The target was a PilZ domain-containing protein from an unclassified member of the Acidobacteriota, and the sequence used may represent a single domain of it. Its binding site consisted mainly of strands and loops, with a helix at the margin, and mixed aromatic and small residues with basic side chains.

Target sequence: MHNSEGRFIRSGFHRASRYPFAASIELTDVQSDRLLSARTTNLGLFGCYVHTTGPFPAGTKVSLRITHGGTSVAALGKVAHCNQNSGMGIAFTSIEPLSKAILEKWLASLRTG

Starting design, a 77-residue minibinder: SNQYTFNFFAFVPEEFREEGERFERRFERKKRRLLRRIRREGASEEEAQRRLSEFFKEQFDALMEMLEEAEERRRRQ

Backbone model:
Amino acid sequence: MHNSEGRFIRSGFHRASRYPFAASIELTDVQSDRLLSARTTNLGLFGCYVHTTGPFPAGTKVSLRITHGGTSVAALGKVAHCNQNSGMGIAFTSIEPLSKAILEKWLASLRTG
Amino acid sequence: SNQYTFNFFAFVPEEFREEGERFERRFERKKRRLLRRIRREGASEEEAQRRLSEFFKEQFDALMEMLEEAEERRRRQ
């Protein structure tokens, strides 16, 4: 965890914290109702990264929906960090059980290839 | 300045509270060192913002990795 280079675990048995994952995402700033449509670049159990040149500021509370392969995951989250030229990292703060099951299924598929 | 340390540790699940707190202490130390280095090097405001943004992204990624590893260990027990 301190710099990923310091670990000795073989990648074949280790779950990554986030996986490359390109999917459509819609985020709504829950306080302003501003909508942002963009794409993810990675996804994990606790968050994702969103590629955009117009990220919401860090601290923004969001409602989000990620769509992949005909199914969707909805969650509440918060912008953890942002960079105007690359995007923003989102921490998931609340996920309903049905969405969490779908998220876990997506991640299991990404681990097996 | 406070835009760099807004409350993103608050989402750490209670069962991983001690690991999260340990991570946060190391994070704060690293942040302080980075800010001192930026100041001493005389970095422009733009370069300072870029370096801090990269640092926060790296730390967020590391925190996510720690949480996933902790969750995996919990599920195997």

Structures and outcomes alike were computed rather than measured, with binding assessed from how well each modelled complex fitted together. Initially, the binder's second helix ran across the target's Arg18, Phe46 and His81, while its N-terminal loop reached the target's Ala58, Gly59 and Ala91. Each step made one or more replacements in the best binder so far, termed the reference.

The first step, Gln3Gly + Phe11Val, was predicted to be advantageous. Both positions lay in the N-terminal loop. Gln3 had only grazed the target's Ala58, and glycine made no lasting contact, while valine packed against the target's Ala91 as phenylalanine had. A smaller hydrophobic group thus seemed sufficient there, although neither replacement could be credited individually. Both were carried forward.

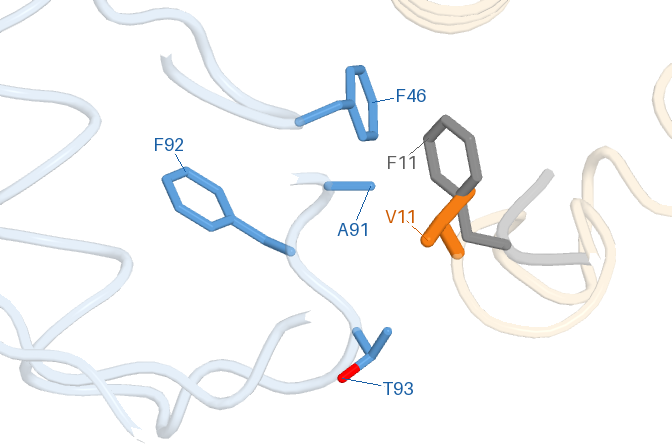
Phe11Val near the target's Phe46, Ala91, Phe92 and Thr93, with the old side chain gray, the new one orange and target residues blue. Each close-up shows one of several predicted models, with close polar atoms joined by dashes; a bond that most other predictions lack is treated as absent in the text.

With Phe9Lys, in the same loop, computed binding went down. Phe9 had made no steady contact with the target, yet the lysine variant could not be placed with confidence. The contacts did not explain this result.

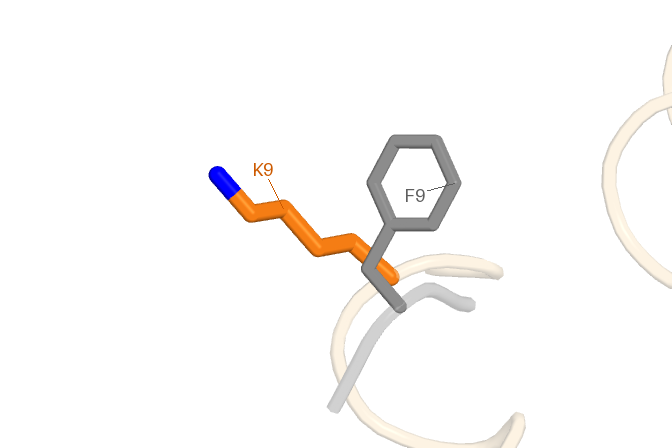
Phe9Lys, with no target residue close enough to be drawn.

Leu67Arg made the modelled interaction much weaker. Leu67, on the second helix, had packed against the target's Phe46, and with arginine no reliable pose emerged. A long, charged side chain was probably a poor substitute for leucine against this aromatic ring.

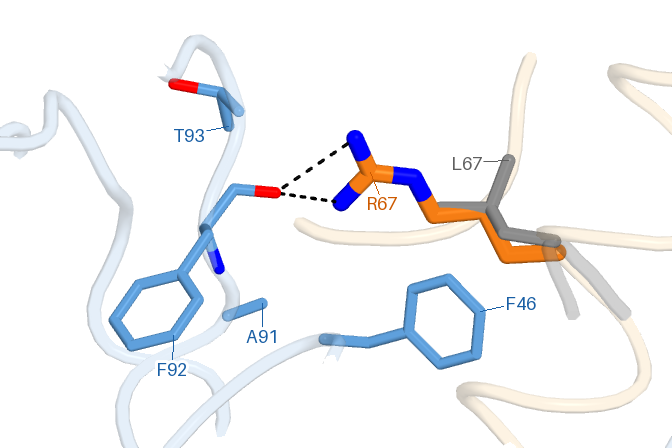
Leu67Arg beside the target's Phe46, Ala91, Phe92 and Thr93.

Phe60Ile was predicted to be severely damaging. From the middle of the same helix, Phe60 had lain against the target's Arg18, Ala80, His81, Gly89, Ile90 and Ala91, whereas the variant's position was uncertain. Isoleucine is also hydrophobic, but is shorter and branched, and presumably could not cover this surface as a flat ring did.

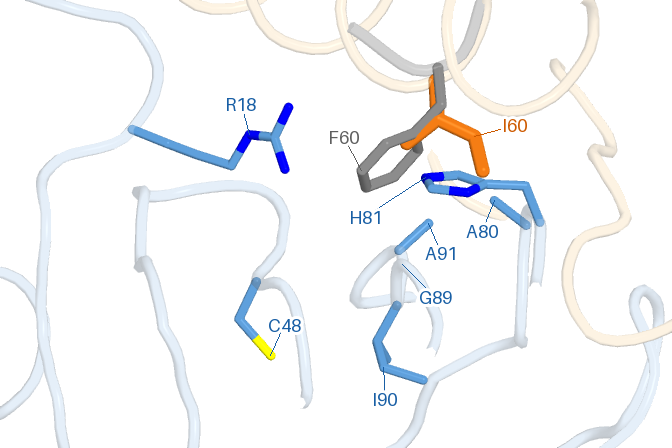
Phe60Ile laid onto the earlier design's pose, among target residues including Arg18, Ala80, His81 and Ile90.

The modelled interface deteriorated sharply with Lys57Trp. Lys57, a helical turn earlier, had packed on the target's His81, and tryptophan left no dependable arrangement. The rigid indole may have fitted poorly where a slender, flexible chain had lain.

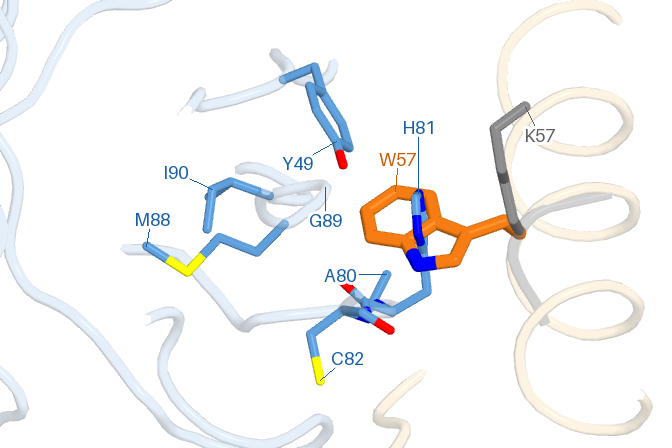
Lys57Trp laid onto the earlier design's pose, near target residues including Tyr49, His81 and Cys82.

Glu65His + Leu67Ile underperformed by a wide margin in silico. Glu65 had only brushed the target's Ser17, while Leu67 had rested on the target's Phe46, and the variant lacked a trustworthy pose. Lost negative charge near a basic loop or altered branching against the ring could have been responsible.

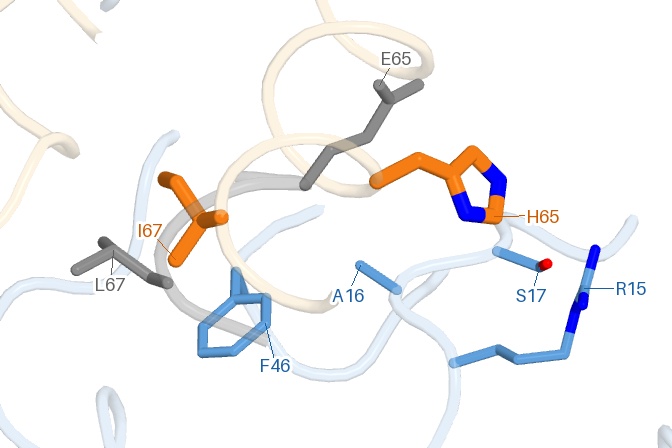
Glu65His + Leu67Ile with the target's Arg15, Ala16, Ser17 and Phe46.

Ser53Leu lowered computed binding. This helical serine had formed a hydrogen bond to the backbone of the target's Cys82, which a leucine side chain cannot do. The variant's placement was uncertain, suggesting that a small polar group suited the position better.

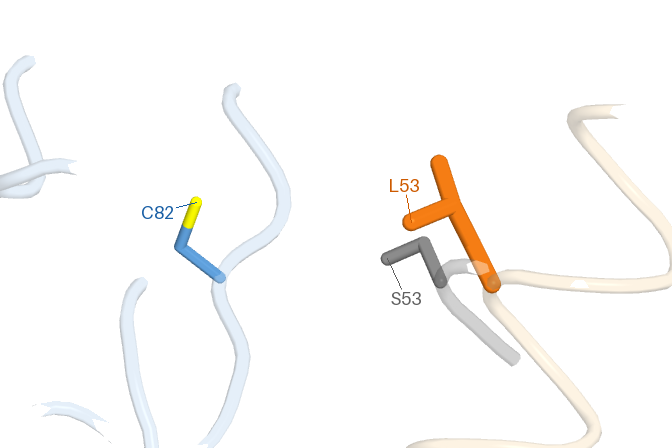
Ser53Leu next to the target's Cys82.

After Glu72Arg, the modelled interaction was weaker. In the reference, Glu72, late in the second helix, made only marginal contact with the target's Arg15. Arginine found no steady partner and the binder shifted, possibly because like charges now lay near each other.

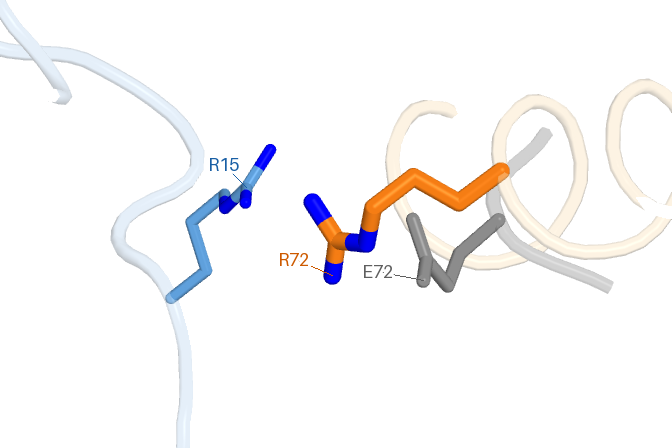
Glu72Arg and the target's Arg15.

Lys57Leu + Leu67Ala was predicted to be highly damaging. The original residues had packed on the target's His81 and Phe46, respectively, and no convincing complex was obtained without them. Both side chains became shorter, so lost packing was plausible at either site.

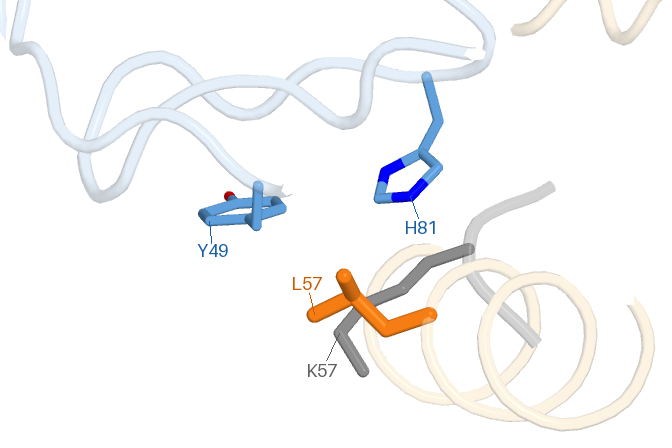
Lys57Leu near the target's Tyr49 and His81.

For Phe56His + Leu67Tyr, the modelled interface deteriorated. Phe56, on the second helix, had lightly touched the target's Ala80 and His81, and Leu67 had met the target's Phe46. The variant could not be positioned reliably, and the greater polarity of histidine could not be separated from the bulk of tyrosine as a cause.

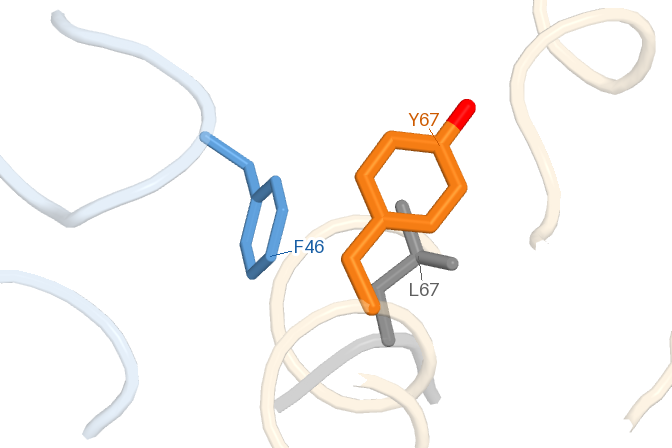
Leu67Tyr beside the target's Phe46.

Phe60Tyr + Glu65Val also underperformed in silico, with no well-defined pose. Tyrosine kept the ring but added a hydroxyl at the largely nonpolar patch around the target's Ala80 and Ile90, while valine removed an acid that had skimmed the target's Ser17. Either could have contributed.

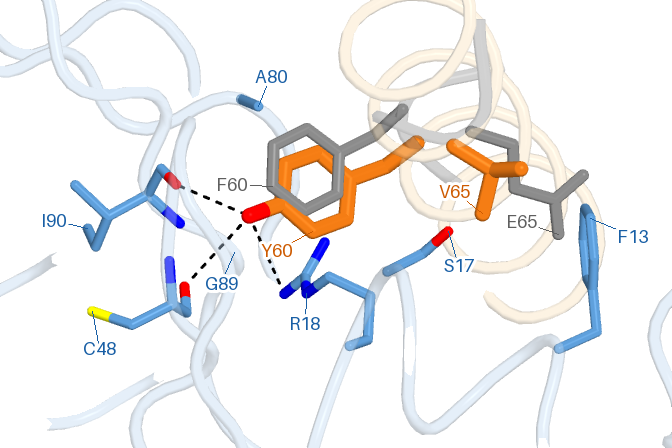
Phe60Tyr + Glu65Val with target residues including Ser17, Arg18, Cys48, Ala80 and Ile90.

Computed binding fell steeply with Lys57Leu + Glu71Met. Lys57 had packed on the target's His81 and the helical Glu71 on the target's Phe46, but the variant's orientation was unresolved. Each replacement exchanged a charged residue for a hydrophobic one, so added hydrophobicity alone did not appear sufficient beside these rings.

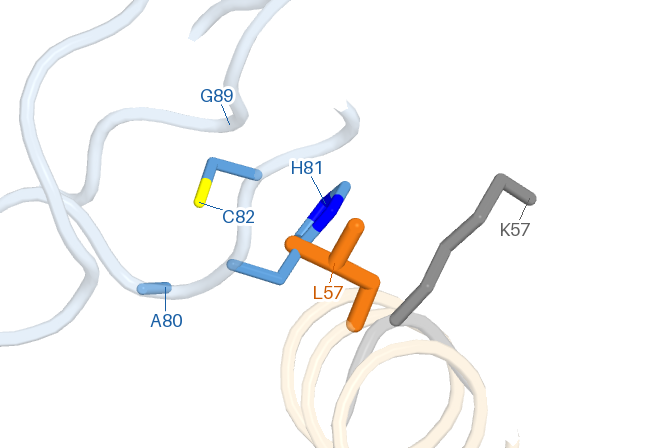
Lys57Leu laid onto the earlier design's pose, with the target's Ala80, His81, Cys82 and Gly89.

Asn7Ile + Phe16Tyr made the modelled interaction stronger. Of these loop residues, Asn7 had only grazed the target's Lys78, whereas isoleucine packed on the target's Ala58 and Gly59 and formed a backbone-to-backbone hydrogen bond with its Ala80. Tyr16 just reached the target's Phe46, where Phe16 had held no steady contact.

The pose shifted as well. The binder's Phe56 settled on the target's His81, Lys57 moved from that histidine to the target's Tyr49, and Phe60 exchanged the target's Arg18 and His81 for its Cys48. Isoleucine may have anchored the loop along the target strand, although its effect was not isolated. The pair entered the reference.

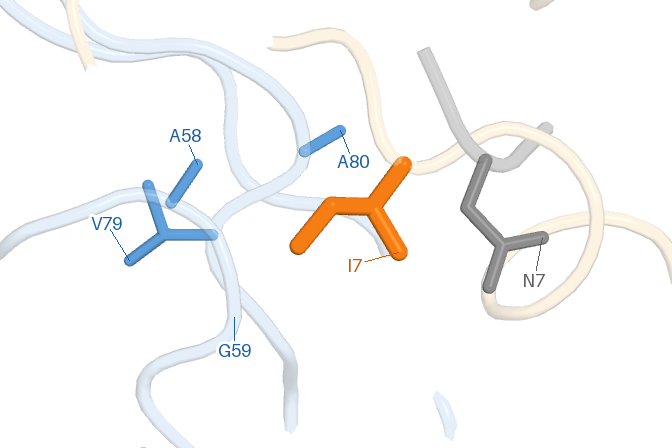
Asn7Ile, with the old binder laid onto the new pose, near the target's Ala58, Gly59, Val79 and Ala80.

Glu45Pro outperformed the reference in silico and was retained. Neither residue made steady contact with the target, though the binder's Phe60 regained its packing on the target's His81. Proline is often favorable at the beginning of a helix, where this position lay, so the benefit may have been indirect.

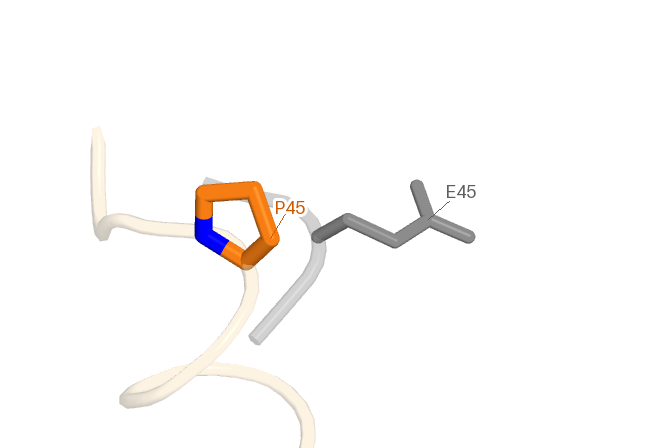
Glu45Pro, with no target residue close enough to be drawn.

The modelled interface improved with Ala10Glu. Alanine had had no steady partner, but glutamate reached from the N-terminal loop to form a salt bridge with the target's Lys78. The binder's Phe9 also gained a backbone hydrogen bond to that lysine, and Val11 packed on the target's Ala80. The charge pair probably helped seat the surrounding loop, and the replacement was kept.

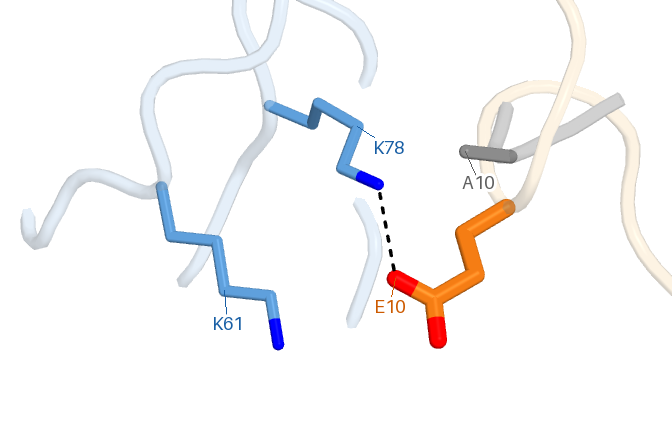
Ala10Glu with the target's Lys61 and Lys78.

Phe56Gly caused a large drop in computed binding. Phe56 had packed on the target's His81, which glycine scarcely reached. The binder also lost Ile7 packing on the target's Ala80, the Phe9 hydrogen bond to the target's Lys78 and the Asp61 hydrogen bond to the target's Asn42. Removing the ring, and perhaps destabilizing the helix, appeared to loosen the wider interface.

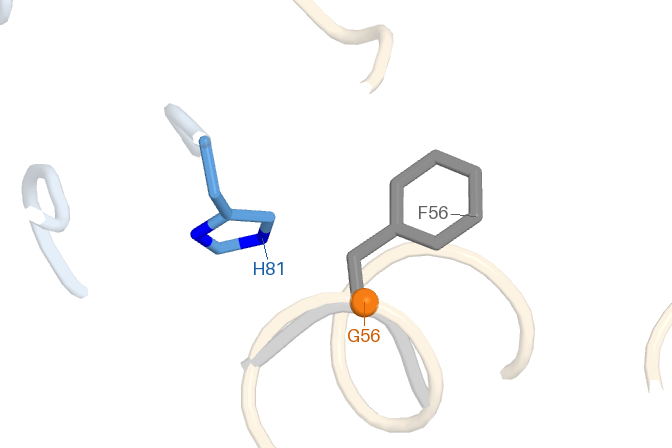
Phe56Gly opposite the target's His81.

Glu71Arg was predicted to be strongly damaging. Glutamate had packed against the target's Phe46, and the arginine variant had no credible pose. A longer, positive side chain may have been ill suited to a site already rich in basic residues.

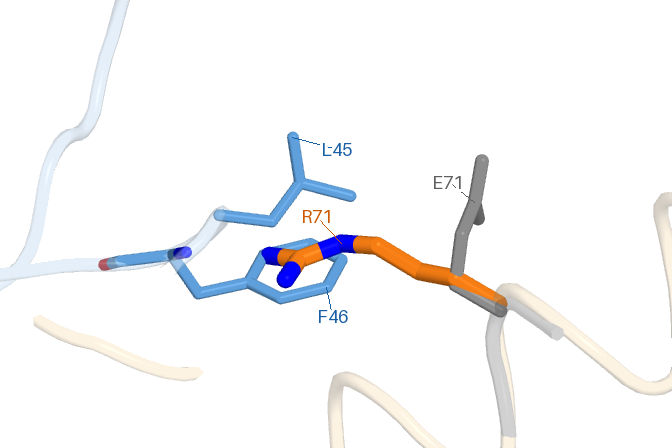
Glu71Arg laid onto the earlier design's pose, near the target's Leu45 and Phe46.

Glu69Leu was predicted to be tolerated, performing about as well as the reference. Neither side chain at this helical position engaged the target steadily, and the loss of packing between the binder's Glu65 and the target's Arg18 had little apparent cost. The replacement was not adopted.

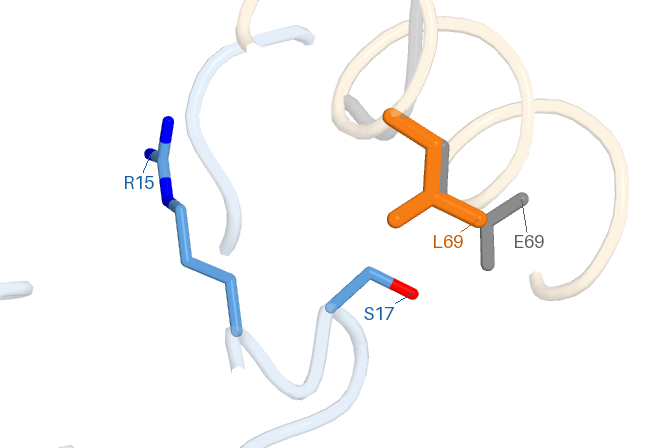
Glu69Leu with the target's Arg15 and Ser17.

The best design overall therefore carried Gln3Gly + Asn7Ile + Ala10Glu + Phe11Val + Phe16Tyr + Glu45Pro. It far outperformed the starting design in silico, and its interface was predicted with confidence.

Final design: SNGYTFIFFEVVPEEYREEGERFERRFERKKRRLLRRIRREGASPEEAQRRLSEFFKEQFDALMEMLEEAEERRRRQ

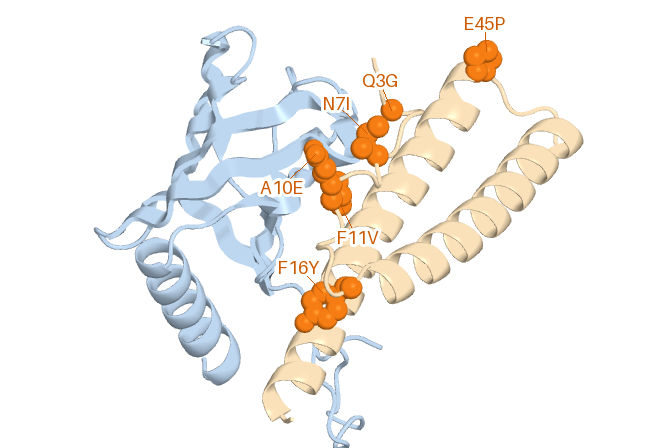
The whole final complex, with the target pale blue, the binder pale orange and side chains that differ from the start as orange spheres.

Taken together, the predictions favored a helix presenting phenylalanine at binder position 60 to the target's Cys48, Tyr49, Ala80, Gly89 and Ile90, and another at 56 to its His81. They also favored a small polar residue at binder position 53, lysine at 57, and leucine at 67 with glutamate at 71 against the target's Phe46. The binder's Asp61 and Glu68 formed salt bridges with the target's Arg18, and its Arg75 with the target's Glu104, although these were never varied.

In the N-terminal loop, the favored design placed branched hydrophobic residues at binder positions 7 and 11 against the target's Ala58, Ala80 and Ala91, and an acid at 10 opposite its Lys78. The predictions argued against removing the rings at binder positions 56 and 60, adding bulk at 53 or 57, and introducing positive charge at 9, 67, 71 or 72.